# Editing a minibinder against a Rhodobacterales DUF995 protein

The target was a DUF995 domain-containing protein from Rhodobacterales.

Target sequence: MRTLAVVTLCLCTGMARAEAPLSAEAFDALTLGRTMTWAEFGQVYGVEQYLPDRRVRWTVLGDDCKTGHWYAEGPAICFLYDDRLDPVCWEITQSGTGLLARHTASPPDAAPVVIVETSEPMACFGPEVGA

Starting binder: QTYEEQFGEKYKRYQELYNIAKKLFGKDSPPAKAALSIFIGVLDFQRANAAKLAKKEGQEAFVAEVAGLLKFLEDLIKASQ

Predicted complex (target, then binder):
């Protein structure tokens, strides 16, 4: 009976992929129902609310609220706002308590945009677009 | 001073000017609207040209354009007082 052998498999459960680009399902699970700030160069420039059916509401500097949606395209999460014809695409990874986004056109060593959850209500001062 | 540092300083300055204009004149005032519109345009340009700017193509021209727009906003706010 059991002399050896049981320590074998815990290493395989290291399949958590904090550094890999998030899948659509993982991004949805991490964001749905939350309001998150987007910061570049240490400065918050926008706030995004993540809604059912991969919809989003976005504001710049607490003004100009826009609606849109996101979808996955390969390793990227792409955002298309209802008033735009061109998406903005990001490779997004989980890091610590937040997310890091790198524009798909940026080199891998570029400083990322930092995305973190906020408890502050999303304020919109401009006209709402969409729904 | 790196491109990223210069651009970060300009982001911060745009945010400051927008907040000043809103406080002094209201969010619907010409100075506040100009500050917000310019800031959104700068963000849109950076994103549309991210690969080019990451390869350092056009960085100097872009920084100079943004600096000119910041001066325009500062002058507009001063003229509105």

All structures and outcomes below were predicted by computation, and none was measured in the lab.

## 1. L to Y at position 36

In the starting design, which served as the first baseline, L36 on helix 2 rested against the target's D63. With tyrosine there, predicted affinity decreased. The variant could not be placed reliably on the target, so its contacts were unknown; the larger ring may have been hard to accommodate.

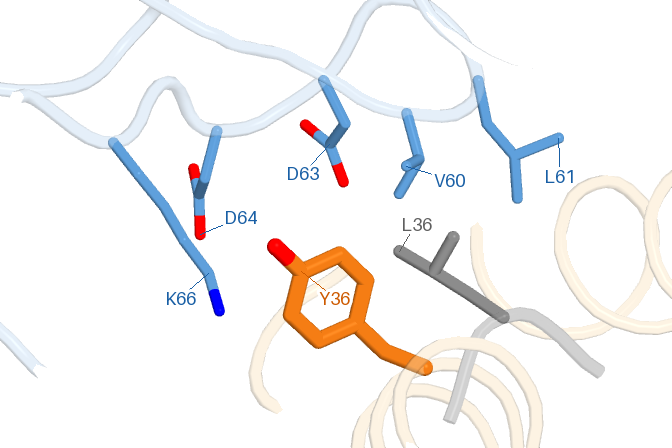
L to Y at position 36, with the old side chain gray, the new one orange and target residues V60, L61, D63, D64 and K66 blue. In every panel, a dashed line is a polar contact in that particular model; a bond that most other predictions lack is treated as absent in the text.

## 2. D to L at position 44

The binder's D44, also on helix 2, formed a salt bridge with the target's R84. The leucine variant underperformed in silico, and its binding geometry was uncertain. Leucine has no charge with which to pair with arginine, which probably accounted for the drop.

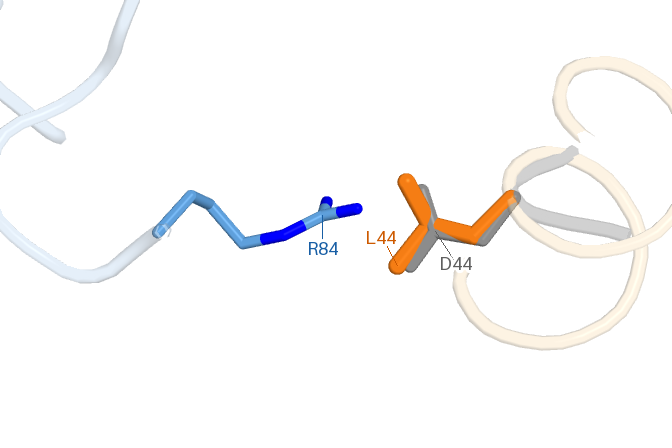
D to L at position 44 near target R84, with the variant overlaid on the baseline's pose.

## 3. F to D at position 39

F39 on helix 2 lay against the target's Y45, V60 and L61. Computed binding went down when aspartate took its place. No dependable complex emerged, but a small, charged side chain would likely be a poor cover for this hydrophobic patch.

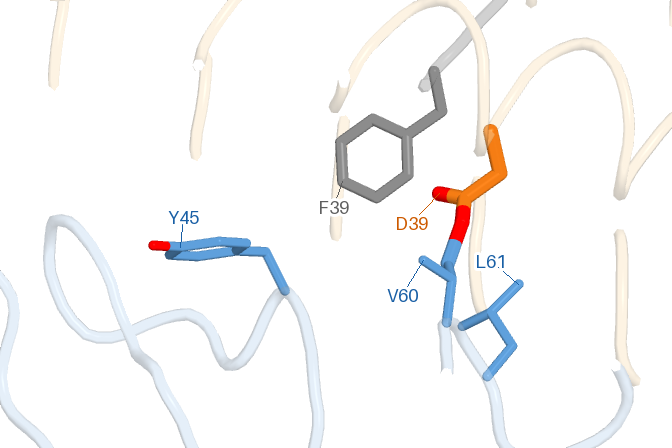
F to D at position 39, with target residues Y45, V60 and L61.

## 4. A to V at position 35

A35 on helix 2 had no consistent contact with the target. The valine variant outperformed the start in silico by a wide margin and became the baseline.

Valine made no lasting contact either. Elsewhere, the binder's Q15 moved its hydrogen bond from the backbone of target V44 to that of L61, and binder A50 met target A105. The benefit was presumably indirect, perhaps through better packing within the binder.

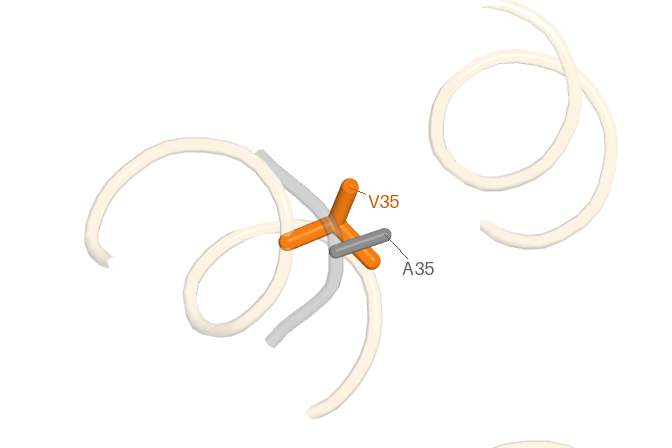
A to V at position 35, with no target residue near enough to draw.

## 5. I to R at position 40

In this baseline, I40 on helix 2 only grazed the target's V60. Arginine made the design far less likely to bind, by the model, and left its placement unresolved. A long, positive side chain may have been ill suited to a spot near the target's nonpolar V60 and positive K66.

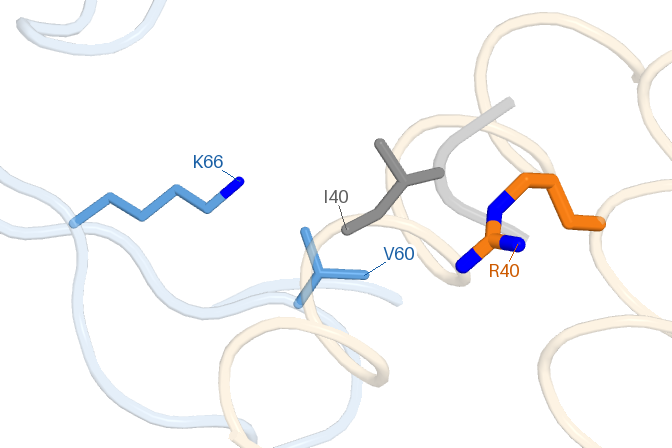
I to R at position 40, overlaid on the baseline's pose, with target V60 and K66.

## 6. L to V at position 36

The binder's L36 now touched both V60 and D63 of the target. With valine, the modelled interaction got stronger, and the edit joined V35 in the baseline.

V36 kept the D63 contact, while binder I40 settled against target V60. On helix 1, F7 gained target Q43 as K12 lost it, and Y11 traded target E40 and F41 for L61. Given the earlier tyrosine result, a compact side chain here plausibly let helix 2 sit more comfortably.

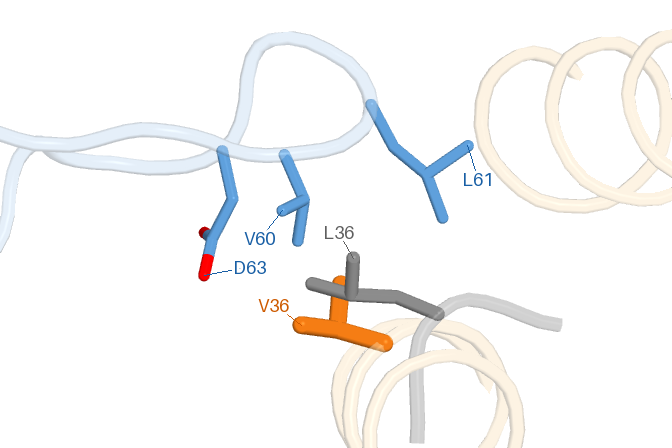
L to V at position 36, beside target V60, L61 and D63.

## 7. R to M at position 47

R47 on helix 2 formed a salt bridge with the target's E40, hydrogen-bonded to Y45 and leaned on W90 and H103. Predicted affinity decreased sharply with methionine.

M47 lay against target V88, W90 and H103 but made neither polar interaction. The binder shifted, and its Q15 lost the hydrogen bond to the backbone of target L61. Nonpolar contact alone apparently could not replace arginine's charged tip.

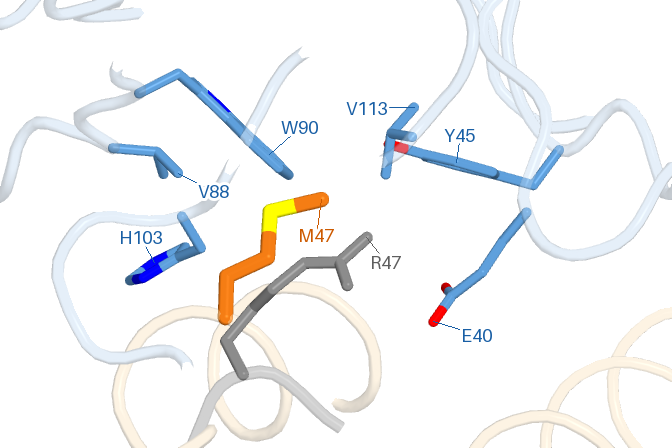
R to M at position 47, among target E40, Y45, V88, W90, H103 and V113.

## 8. D to E at position 44

This edit lengthened the binder's D44, the partner of target R84, by one carbon. The modelled interaction got weaker. The salt bridge survived, but helix 1 contacts rearranged and binder A54 left target P107. Along with the leucine result, this suggested that both charge and reach mattered.

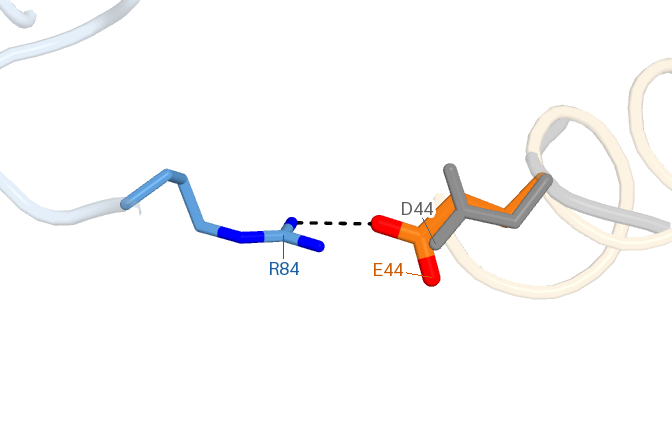
D to E at position 44, with target R84.

## 9. R to A at position 47

Alanine replaced the binder's R47, which engaged target E40, Y45, W90 and H103. Computed binding went down steeply, and no trustworthy arrangement of the two proteins was found. A methyl group presumably could supply neither the polar bonds nor the packing against the aromatic rings.

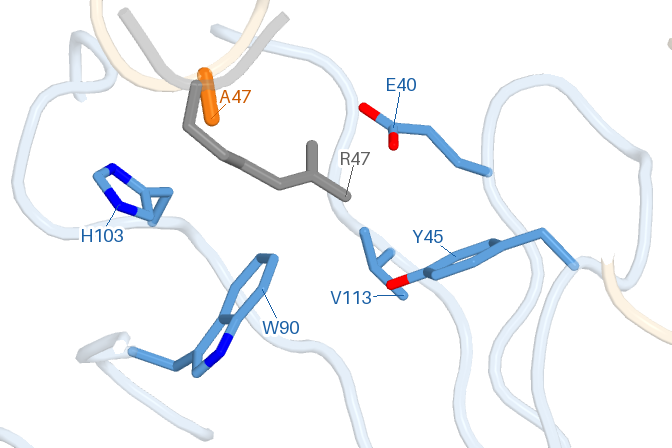
R to A at position 47, overlaid on the baseline's pose, with target E40, Y45, W90, H103 and V113.

## 10. E to Y at position 4

E4, early in helix 1, sat against the target's F41. Tyrosine left predicted affinity about the same and was not kept.

Y4 retained F41, reached target A111 and hydrogen-bonded to the backbone of target G42. Losses elsewhere, including binder A54's contact with target A110, may have offset those gains.

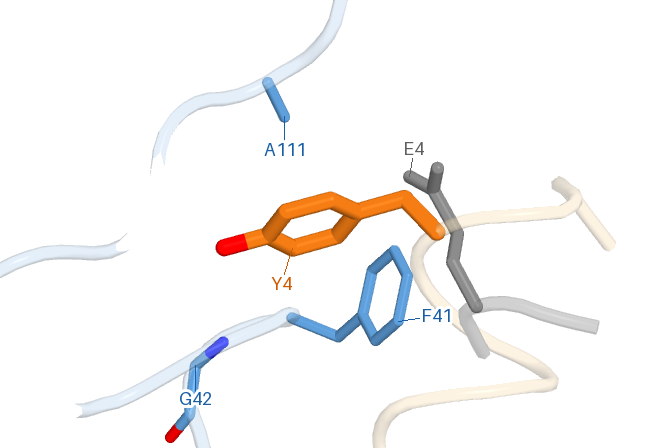
E to Y at position 4, next to target F41, G42 and A111.

## 11. A to S at position 67

A67 on helix 3 had no regular partner on the target. The serine variant performed on a par with the baseline in silico, so alanine stayed. Some contacts changed elsewhere, but S67 also remained off the interface, the likely reason it mattered little.

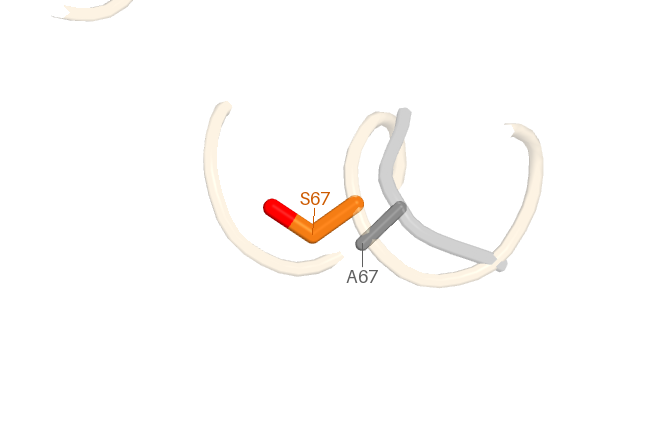
A to S at position 67, with no target residue close enough to show.

## 12. R to K at position 47

Lysine preserved the positive charge of the binder's R47, which bonded to target E40 and Y45 and touched W90 and H103. By the model, this variant was less likely to bind.

K47 contacted target V88, W90 and H103 but lost both polar links, although binder K33 gained a salt bridge to target D63. Arginine's broad guanidinium group seemed able to span E40 and Y45 in a way that lysine's amine could not.

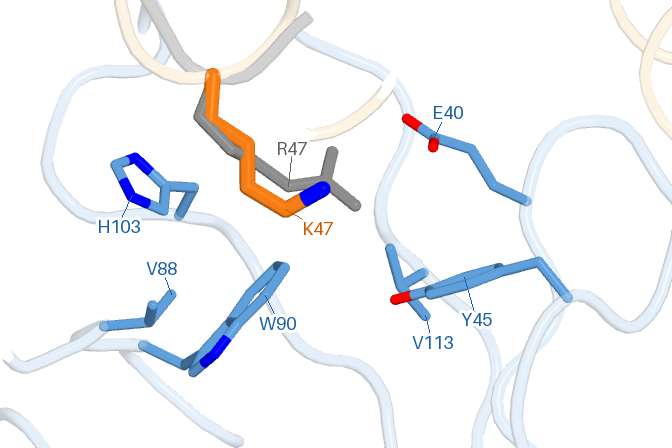
R to K at position 47, with target E40, Y45, V88, W90, H103 and V113.

## 13. Y to S at position 11

Y11 on helix 1 nestled against the target's Q43, Y45 and L61. The modelled interaction got much weaker with serine. S11 reached only Q43, and binder F7 lost its own contact with that residue. The large ring was probably needed to cover the nonpolar surface of Y45 and L61.

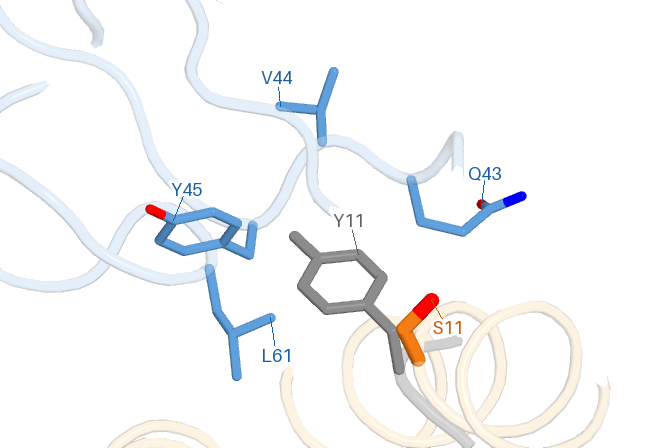
Y to S at position 11, near target Q43, V44, Y45 and L61.

## 14. R to V at position 47

Valine was substituted for the binder's R47 amid target E40, Y45, W90 and H103. The variant underperformed heavily in silico and had no well-defined binding mode. Being short and nonpolar, valine likely shared alanine's inability to bond with E40 and Y45.

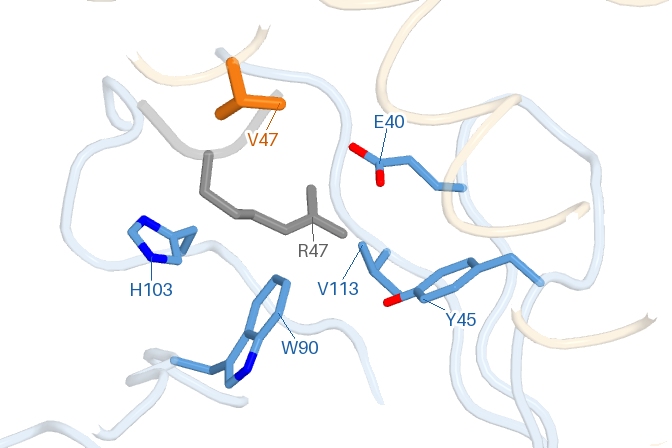
R to V at position 47, overlaid on the baseline's pose, with target E40, Y45, W90, H103 and V113.

## 15. F to D at position 39

This edit recurred on the baseline carrying V35 and V36, where F39 still covered target Y45, V60 and L61. Predicted affinity decreased greatly. The complex again could not be modelled with confidence, consistent with a high cost for pulling a carboxylate out of water onto a greasy surface.

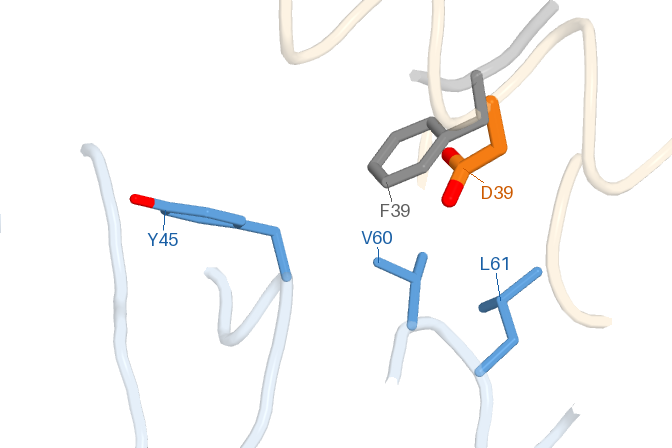
F to D at position 39, facing target Y45, V60 and L61.

## 16. K to Y at position 22

K22 on helix 1 just brushed the target's G62. Computed binding held roughly level with tyrosine, and the edit was not carried forward. Y22 found no stable partner, suggesting that this position lay too far out to contribute.

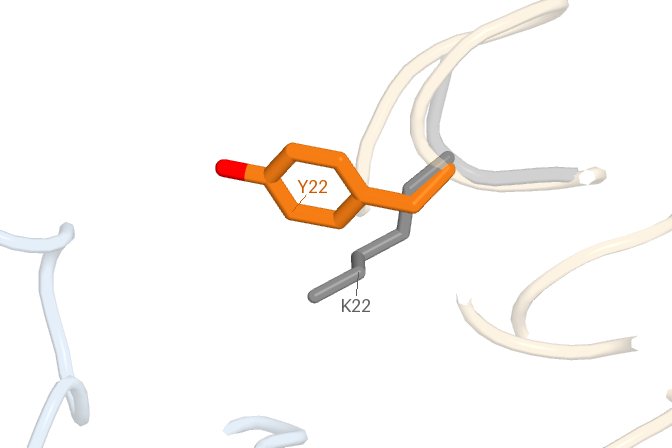
K to Y at position 22, with the old binder overlaid on the new pose and no target residue near enough to draw.

## 17. F to M at position 7

F7 on helix 1 touched the target's E40, F41 and Q43. Predicted affinity increased with methionine, and this variant became the baseline.

M7 contacted only F41. Meanwhile, binder Y11 gave up target L61, regained its hydrogen bond to E40 and packed against E40 and F41. The slimmer, flexible methionine may have made room for the tyrosine, though similar Y11 contacts had appeared in variants with no gain.

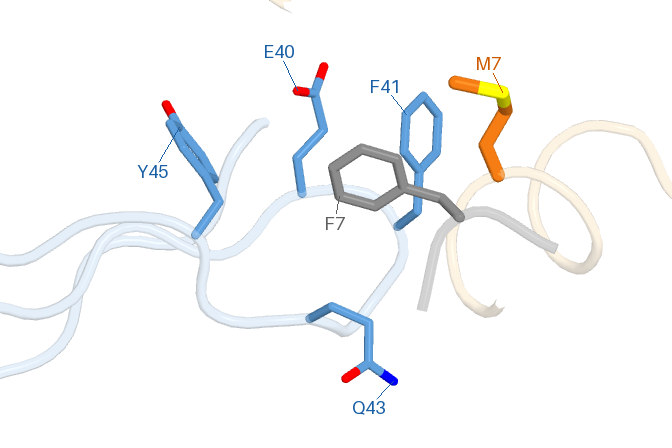
F to M at position 7, with target E40, F41, Q43 and Y45.

## 18. K to Y at position 27

K27, in a binder loop, formed a salt bridge with target D64 and lay against F125. The tyrosine variant was about as likely to bind, by the model, so lysine stayed. Y27 kept only the F125 contact, implying that the salt bridge added little or that the ring made up for it.

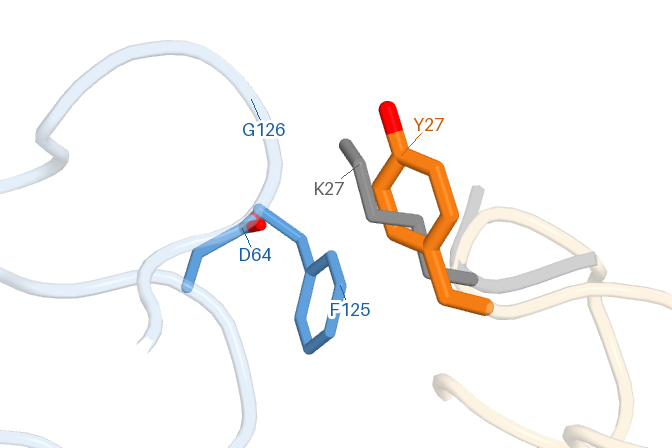
K to Y at position 27, alongside target D64, F125 and G126.

## The best design and what the predictions favored

The best design carried A to V at position 35, L to V at position 36 and F to M at position 7. It far outperformed the start in silico, and its interface was predicted with confidence.

Final binder: QTYEEQMGEKYKRYQELYNIAKKLFGKDSPPAKAVVSIFIGVLDFQRANAAKLAKKEGQEAFVAEVAGLLKFLEDLIKASQ

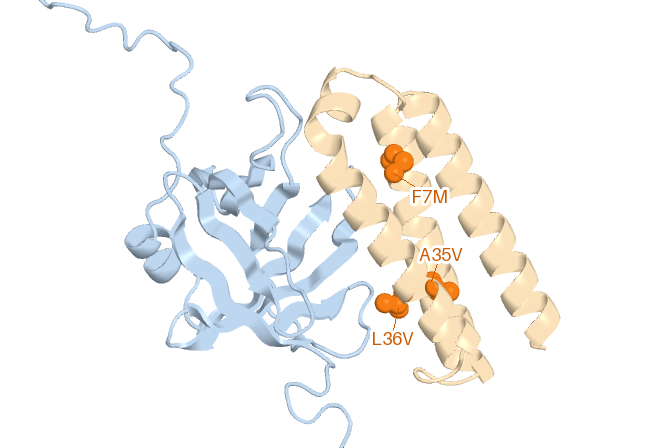
The final complex, with the target pale blue, the binder pale orange and side chains that differ from the start as orange spheres.

The predictions favored aromatic side chains at binder positions 39 and 11, with F39 over the target's Y45, V60 and L61, and Y11 beside its E40, F41, Q43 and Y45. They also favored closely matched charges. Arginine at 47, linking target E40 and Y45 while resting on W90 and H103, beat every replacement tried, including lysine. Aspartate at 44 suited target R84 better than glutamate or leucine.

Around these anchors, the model preferred valine at binder positions 35 and 36, isoleucine at 40 and methionine at 7, while the edits at 4, 22, 27 and 67 made little difference. By the same predictions, a binder should avoid charge facing the hydrophobic patch at 39 or 40, a bulky ring at 36 and a small polar residue at 11.